Our target was an antibiotic biosynthesis monooxygenase from the Terrabacteria group, or possibly one domain of it: MVIEIAVITIVPGQEKDFEVAFEKARAYLAASPGCLSYQLTRCIEHPTRYVLRNEWATLADHTEVFRGSDAYQAYRDLVYPYYGAPPDVLHYHDVG

The starting binder was a nanobody of 122 residues, numbered here sequentially along the chain: QVQLQESGGGLVQAGGSLRLSCAKSGRTSKSYDMGWFRQAPGKEREFVAAIFGPRGVTNYADSVKGRFTILRDKGMNTAYLQMNSLEPEDTAVYYCAATSYFTTRISDYDFWGQGTQVTVSS

Predicted starting complex, target first:
């Protein structure tokens, strides 16, 4: 199991619309092989800053299977319009 | 498959300007965004600029911000890099690259051009 952390900056004023779009987009995460969980959080101190925390059975389930899928294309079409900058995306092991 | 062809490289004096072009061709069902990387002699290839999505969100390396501008045609098959106020440190091979991700990370770019040499003399 690996943890994906995506730090996302949203165009100011589009936060609510982004959250509505993510409600649709998360179905593509939920249906993706090896996606174990997903959680979108919004930064309290900086309201245009979000973290998407996903759990994947393997790194390849995210970086190859999901990212190479038609589901990913549908996902990006829903959420890309709201991004104000490239997300910072890294993967982590749970160390206890 | 996506093919990328750069053009517009050359020799220019410090303080000068140069405009690079990259033509994207080939068949694909995926949307690809275009960016520019460069590799100076003895250095690793580094991100320069990219333009993303239908709104054309741009991102630049700090070393070129304010001097370089990335542009894209309406059909999104040609990207341009307008390079102003060139410095000898900008001397490098410039590579066009394409990705389906919203990213500046070199490992996330799937397709690469052959590169075009830019040389800035003092």
């Amino acid at each position: 199991m690996v943890i994906e952390i995506a730090v996302i900056t949203i165009v100011p004023g589009q936060e609510k619309d982004f959250e509505v779009a993510f409600e649709k987009a998360r179905a593509y995460l939920a249906a993706s092989p090896g996606c174990l969980s997903y959680q979108l959080t919004r930064c309290i101190e900086h309201p245009t800053r979000y973290v998407l925390r996903n759990e994947w059975a393997t790194l390849a389930d995210h970086t190859e299977v999901f990212r190479g899928s038609d589901a990913y294309q549908a996902y990006r079409d829903l959420v890309y319009p709201y991004y104000g900058a490239p997300p910072d995306v890294l993967h982590y092991h749970d160390v206890g | 498959q996506v093919q990328l062809q750069e053009s517009g490289g050359g020799l220019v004096q410090a303080g000068g300007s140069l405009r690079l072009s990259c033509a994207k061709s080939g068949r694909t069902s995926k949307s690809y965004d275009m960016g520019w990387f460069r590799q100076a002699p003895g250095k690793e290839r580094e991100f320069v600029a990219a333009i993303f999505g239908p709104r054309g969100v741009t991102n630049y390396a700090d070393s070129v911000k304010g001097r370089f501008t990335i542009l894209r045609d309406k059909g999104m098959n040609t990207a341009y890099l307008q390079m102003n106020s060139l410095e000898p440190e900008d001397t490098a091979v410039y590579y066009c690259a394409a990705t389906s991700y919203f990213t500046t990370r070199i490992s996330d770019y799937d397709f690469w051009g052959q590169g075009t040499q830019v040389t800035v003399s003092s």

The site took in a helical stretch of the target, from R67 to P81, the loop from Y83 to P87, and the strand just beyond it. It offered charged side chains alongside tyrosine and proline rings, and the nanobody met it with all three CDR loops. Every structure here is a model, and the effect of each change on binding was computed, not measured. A script chose the mutations, always in the nanobody, and each variant was compared with the best design up to that point, the parent sequence.

We begin in CDR2 with F52L, where the phenylalanine had rested against the target's P86. Predicted binding was improved, and L52 was kept. The leucine only grazed P86, but nanobody P54 now lay against target Y80 and P81, while the D33 salt bridge to target R76 and the T104 contact with P86 were lost. The smaller side chain may have let CDR2 settle differently.

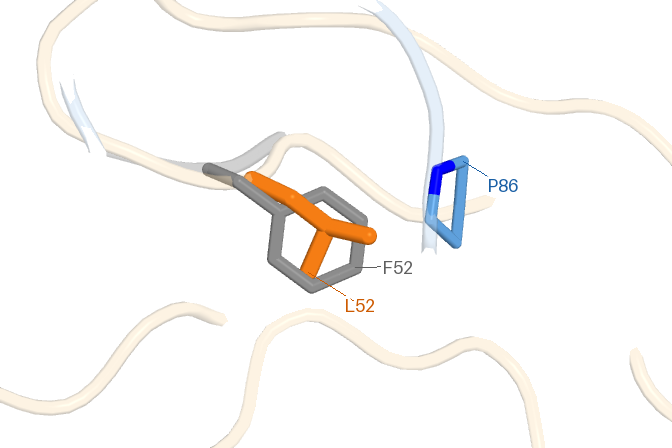
F52L beside target P86, with the old side chain gray, the new one orange and target residues blue. Dashes in these pictures mark polar contacts in a single prediction; a bond that most other predictions lack is treated as absent in the text.

Y101R and T104V came together in CDR3. Y101 had packed against target R67 and Y72, and T104 now only brushed P86. The variant scored far below the parent sequence. V104 remained peripheral, while R101 lost Y72 and put its positive charge next to R67. Repulsion is a plausible cause, although the mutations were not separated.

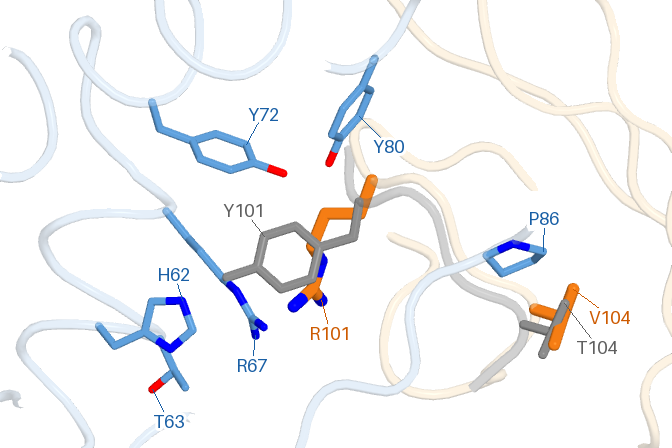
Y101R and T104V with target R67, Y72, Y80 and P86.

D108E lengthened a CDR3 residue that, in this parent sequence, hydrogen-bonded to target R67 through its backbone. The modelled interaction got stronger. E108 formed a salt bridge with R67, probably because the extra methylene brought the carboxylate within easier reach, and it was carried forward.

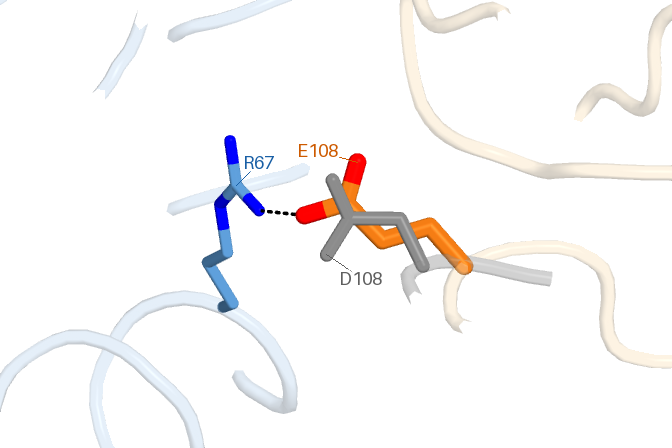
D108E with target R67.

S100V, also in CDR3, replaced a serine whose backbone bonded to target R76. Predicted binding was essentially unchanged. Valine made the same bond, which needs no serine hydroxyl, and the parent sequence retained S100.

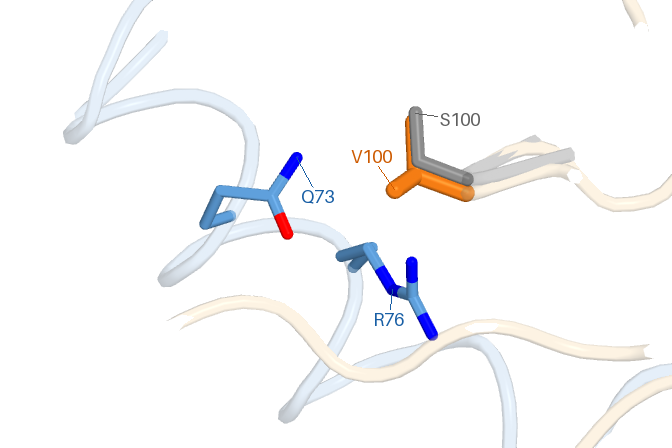
S100V with target Q73 and R76.

The next variant paired S31K in CDR1 with Y101F. S31 had made a backbone hydrogen bond to target R76, and Y101 lay against R67 and Y72. This one scored above the parent sequence, and both mutations were adopted. K31 preserved the backbone bond and added a salt bridge to target D77, while F101 packed as the tyrosine had. The new charge pair is an attractive explanation, but either mutation could have contributed.

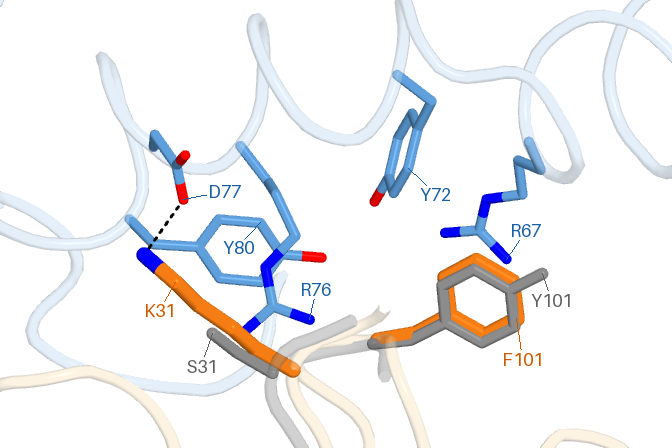
S31K and Y101F with target R67, Y72, R76, D77 and Y80.

Then came F102L with E108Q. F102, in CDR3, had nestled among target Y80, Y83, A85, P86 and P87, its backbone bonded to Y80, and E108 had paired with R67. Predicted binding was sharply reduced. The complex could not be modelled with confidence, so the new contacts are unknown. Losing the ring, the charge or both might have been responsible.

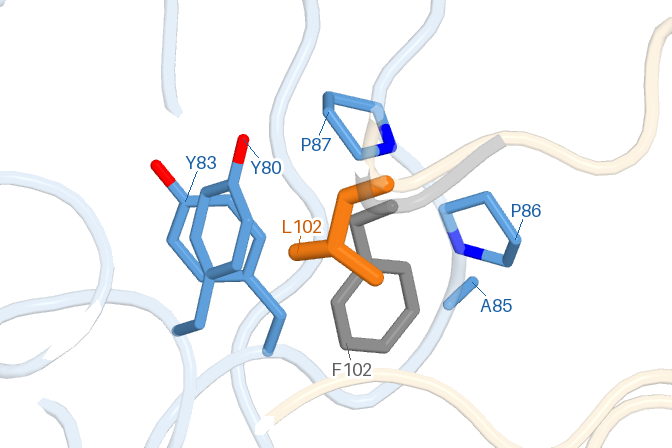
F102L with target Y80, Y83, A85, P86 and P87.

D33R reversed a charge in CDR1, where the aspartate was once again salt-bridged to target R76. The modelled interaction got much weaker, and no reliable pose emerged. Presumably a longer, positive side chain was a poor neighbour for the target's arginine.

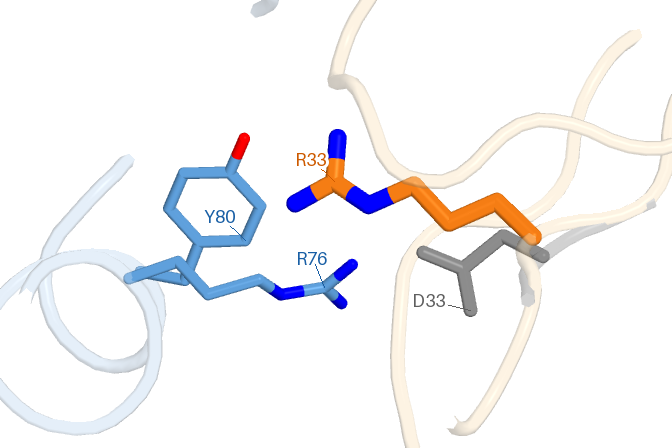
D33R, laid onto the earlier design's pose, with target R76 and Y80.

K31T and F102M altered the lysine that reached target D77 and the ring that sat between Y80 and P87. Together they scored far below the parent sequence. T31 kept the backbone bond to R76 but lost the salt bridge, and M102 kept most of the ring's contacts but missed A85. Nanobody L52 and R55 gained packing on P86 and P81, respectively. The missing charge pair and a flexible chain replacing a flat ring could each have been costly.

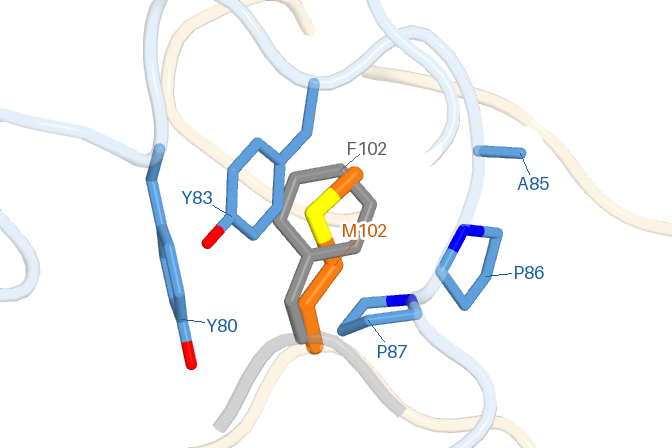
F102M with target Y80, Y83, A85, P86 and P87.

F102L was also tried alone, changing only the residue that lay against target Y80 and the Y83 to P87 loop. Predicted binding was greatly reduced, with no trustworthy pose. So this mutation could do the damage without E108Q. Leucine is hydrophobic too, which suggests that this spot needed the size or flat face of the ring.

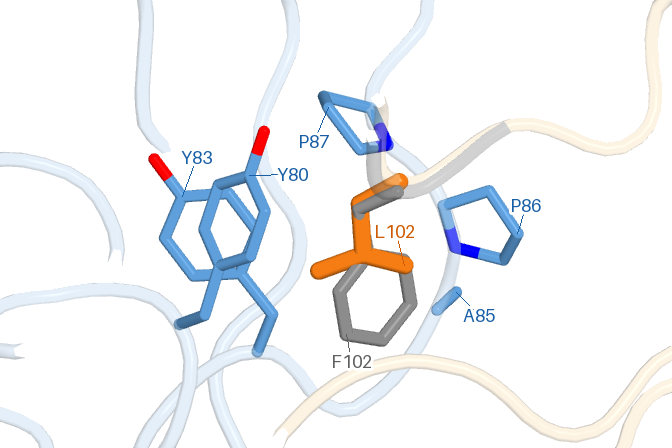
F102L with target Y80, Y83, A85, P86 and P87.

K30T was combined with S100K. K30, in CDR1, had leaned on target Q73, and the S100 backbone had bonded to R76. The modelled interaction became far weaker. T30 found no stable partner, and although K100 kept the backbone bond, the salt bridge between nanobody D33 and R76 disappeared. Since valine had been tolerated at 100, lysine's length or charge may have disturbed that pair, but the lost Q73 contact could matter too.

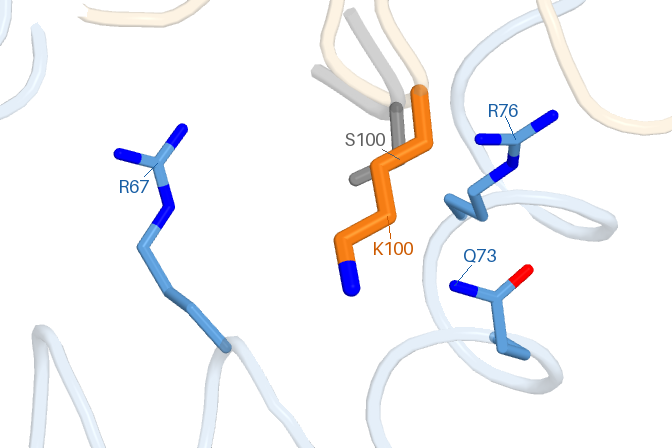
S100K with target R67, Q73 and R76.

F101L removed the ring that lay on target R67 and Y72. The variant scored about level with the parent sequence, which kept F101. Leucine touched the same residues, and nanobody K31 gained a backbone bond to Q73. Apparently a nonpolar side chain could serve here without being aromatic.

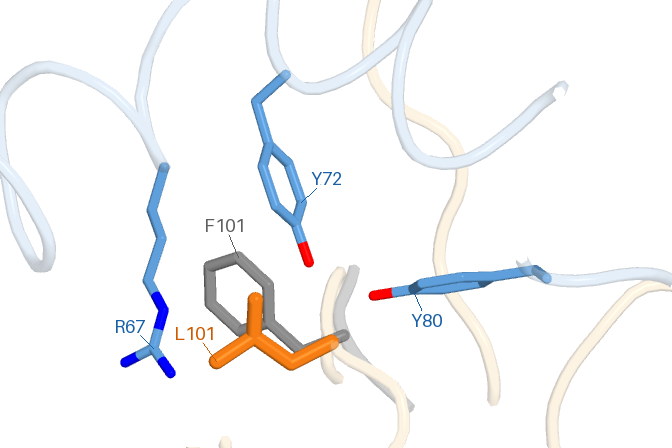
F101L with target R67, Y72 and Y80.

F101L then appeared with F102H, changing both the contact with target R67 and Y72 and the one with Y80 and the adjoining loop. Predicted binding was severely reduced, and the pose was uncertain. Because F101L alone had been neutral, suspicion falls on the histidine, whose smaller, more polar ring may suit those tyrosines and prolines poorly.

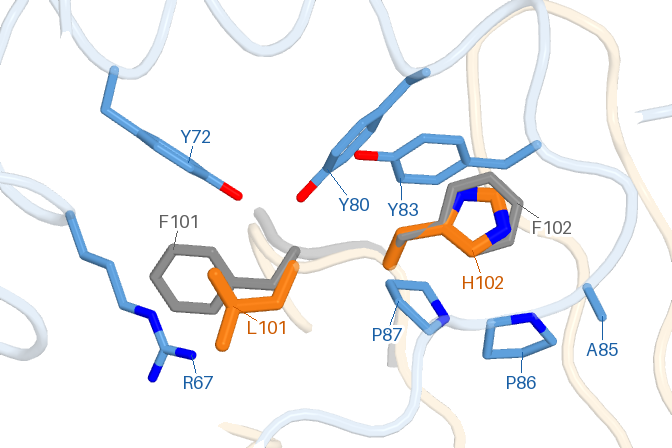
F101L and F102H with target R67, Y72, Y80, Y83, P86 and P87.

Back in CDR2, P54L replaced the proline that sat against target Y80 and P81. The variant scored well below the parent sequence, by a large margin. L54 made no lasting contact, and nanobody R55 lost its hydrogen bond to target Q14, although L52 now packed against P86. Proline probably supplied both a compact surface and a backbone constraint that positioned the loop.

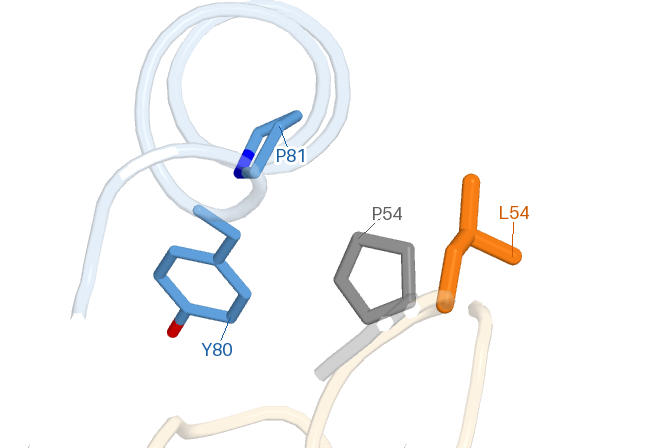
P54L with target Y80 and P81.

P54K with F101Y changed that same contact with target Y80 and P81, along with the ring on R67 and Y72. The modelled interaction got much weaker. Y101 packed as before, but K54 had no steady partner and the R55 bond to Q14 vanished again. Nanobody K30, K31 and L52 picked up contacts with G68, Q73 and P86, respectively. The resemblance to P54L points toward the missing proline, without clearing the tyrosine.

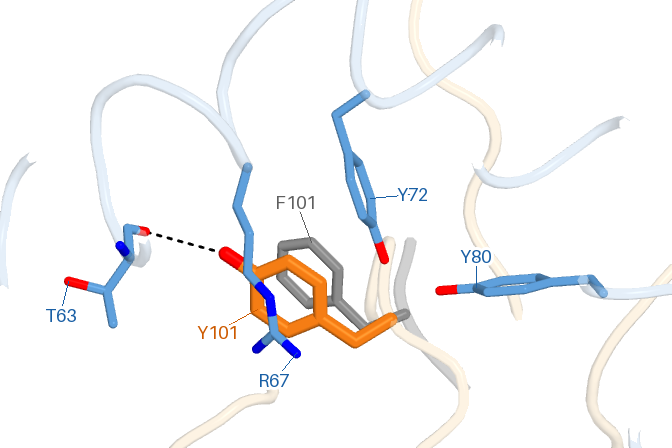
F101Y with target T63, R67, Y72 and Y80.

F101W and T104S enlarged the ring on target R67 and Y72 and trimmed a residue that skimmed P86. Predicted binding was strongly reduced. W101 reached target H62 as well, and S104 stayed marginal. Nanobody L52, R55 and T99 gained contacts with P86, Y83 and R67, respectively, but the E108 salt bridge to R67 and the R55 bond to Q14 broke. The bulky indole may have rearranged the interface, though it was never tested alone.

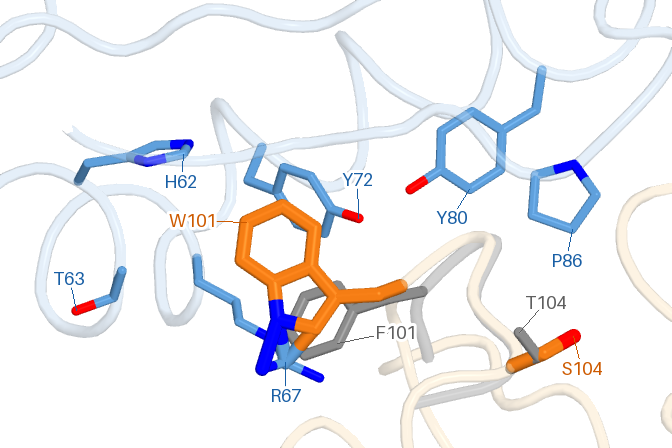
F101W and T104S with target H62, R67, Y72, Y80 and P86.

R55K changed the CDR2 arginine that hydrogen-bonded to target Q14 and the backbone of P81. Predicted binding stayed about the same, and R55 remained. Lysine made both bonds and also packed against P81, so either long, positive donor seemed adequate.

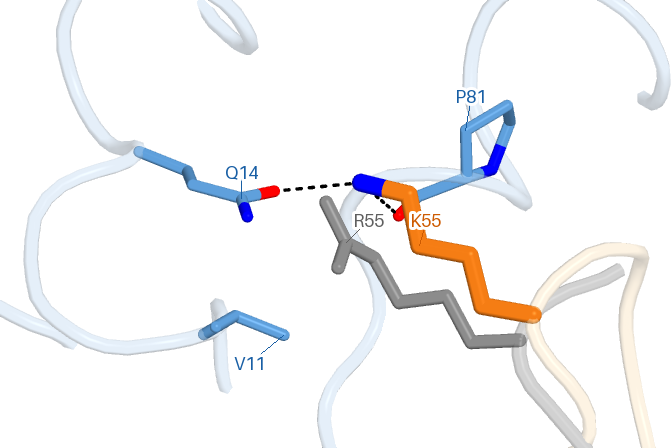
R55K with target V11, Q14 and P81.

F102I put a branched aliphatic side chain where the ring met target Y80, Y83, A85, P86 and P87. The variant scored far below the parent sequence and could not be placed convincingly. As with leucine, hydrophobicity apparently could not make up for the ring's shape.

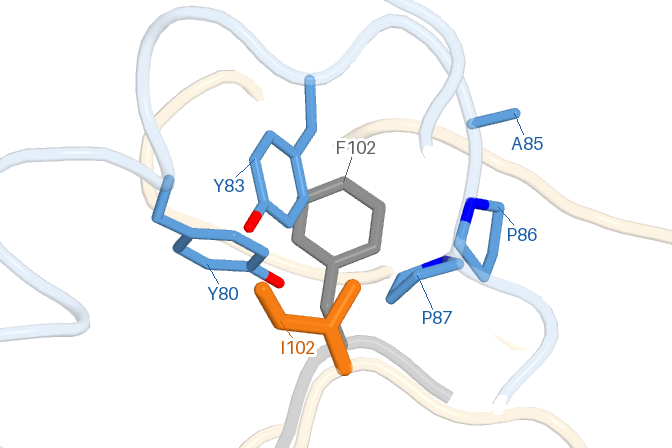
F102I with target Y80, Y83, A85, P86 and P87.

The best design overall therefore carried S31K, F52L, Y101F and D108E. It scored far above the start in predicted binding, with a confidently modelled interface: QVQLQESGGGLVQAGGSLRLSCAKSGRTSKKYDMGWFRQAPGKEREFVAAILGPRGVTNYADSVKGRFTILRDKGMNTAYLQMNSLEPEDTAVYYCAATSFFTTRISEYDFWGQGTQVTVSS

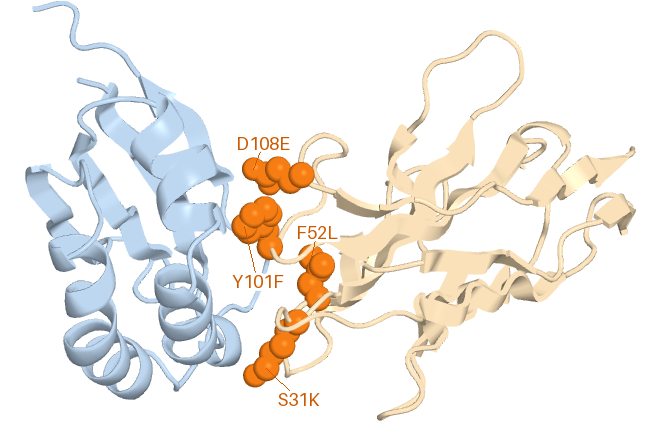
The final complex, with the target pale blue, the nanobody pale orange and side chains that differ from the start as orange spheres.

So what did this target want? The predictions favored phenylalanine at nanobody position 102, set among target Y80, Y83 and the loop through P87, and proline at 54, against Y80 and P81. Every variant that replaced either fared much worse. Around them, the models favored complementary charges: D33 facing target R76, E108 facing R67 and, less clearly isolated, K31 facing D77.

Position 101 accepted phenylalanine or leucine against R67 and Y72, position 55 arginine or lysine, and position 100 serine or valine, while leucine was preferred to phenylalanine at 52. Nanobody K30 on target Q73, N59 on P86, and R105 on D88 and V89 completed the interface, though their individual worth was not established.

The predictions argued against arginine at 33 and, on evidence from paired mutations, against positive charge at 100 or 101 and tryptophan at 101. They favored keeping acidic partners for the target's arginines and snugly fitting rings against its tyrosines and prolines.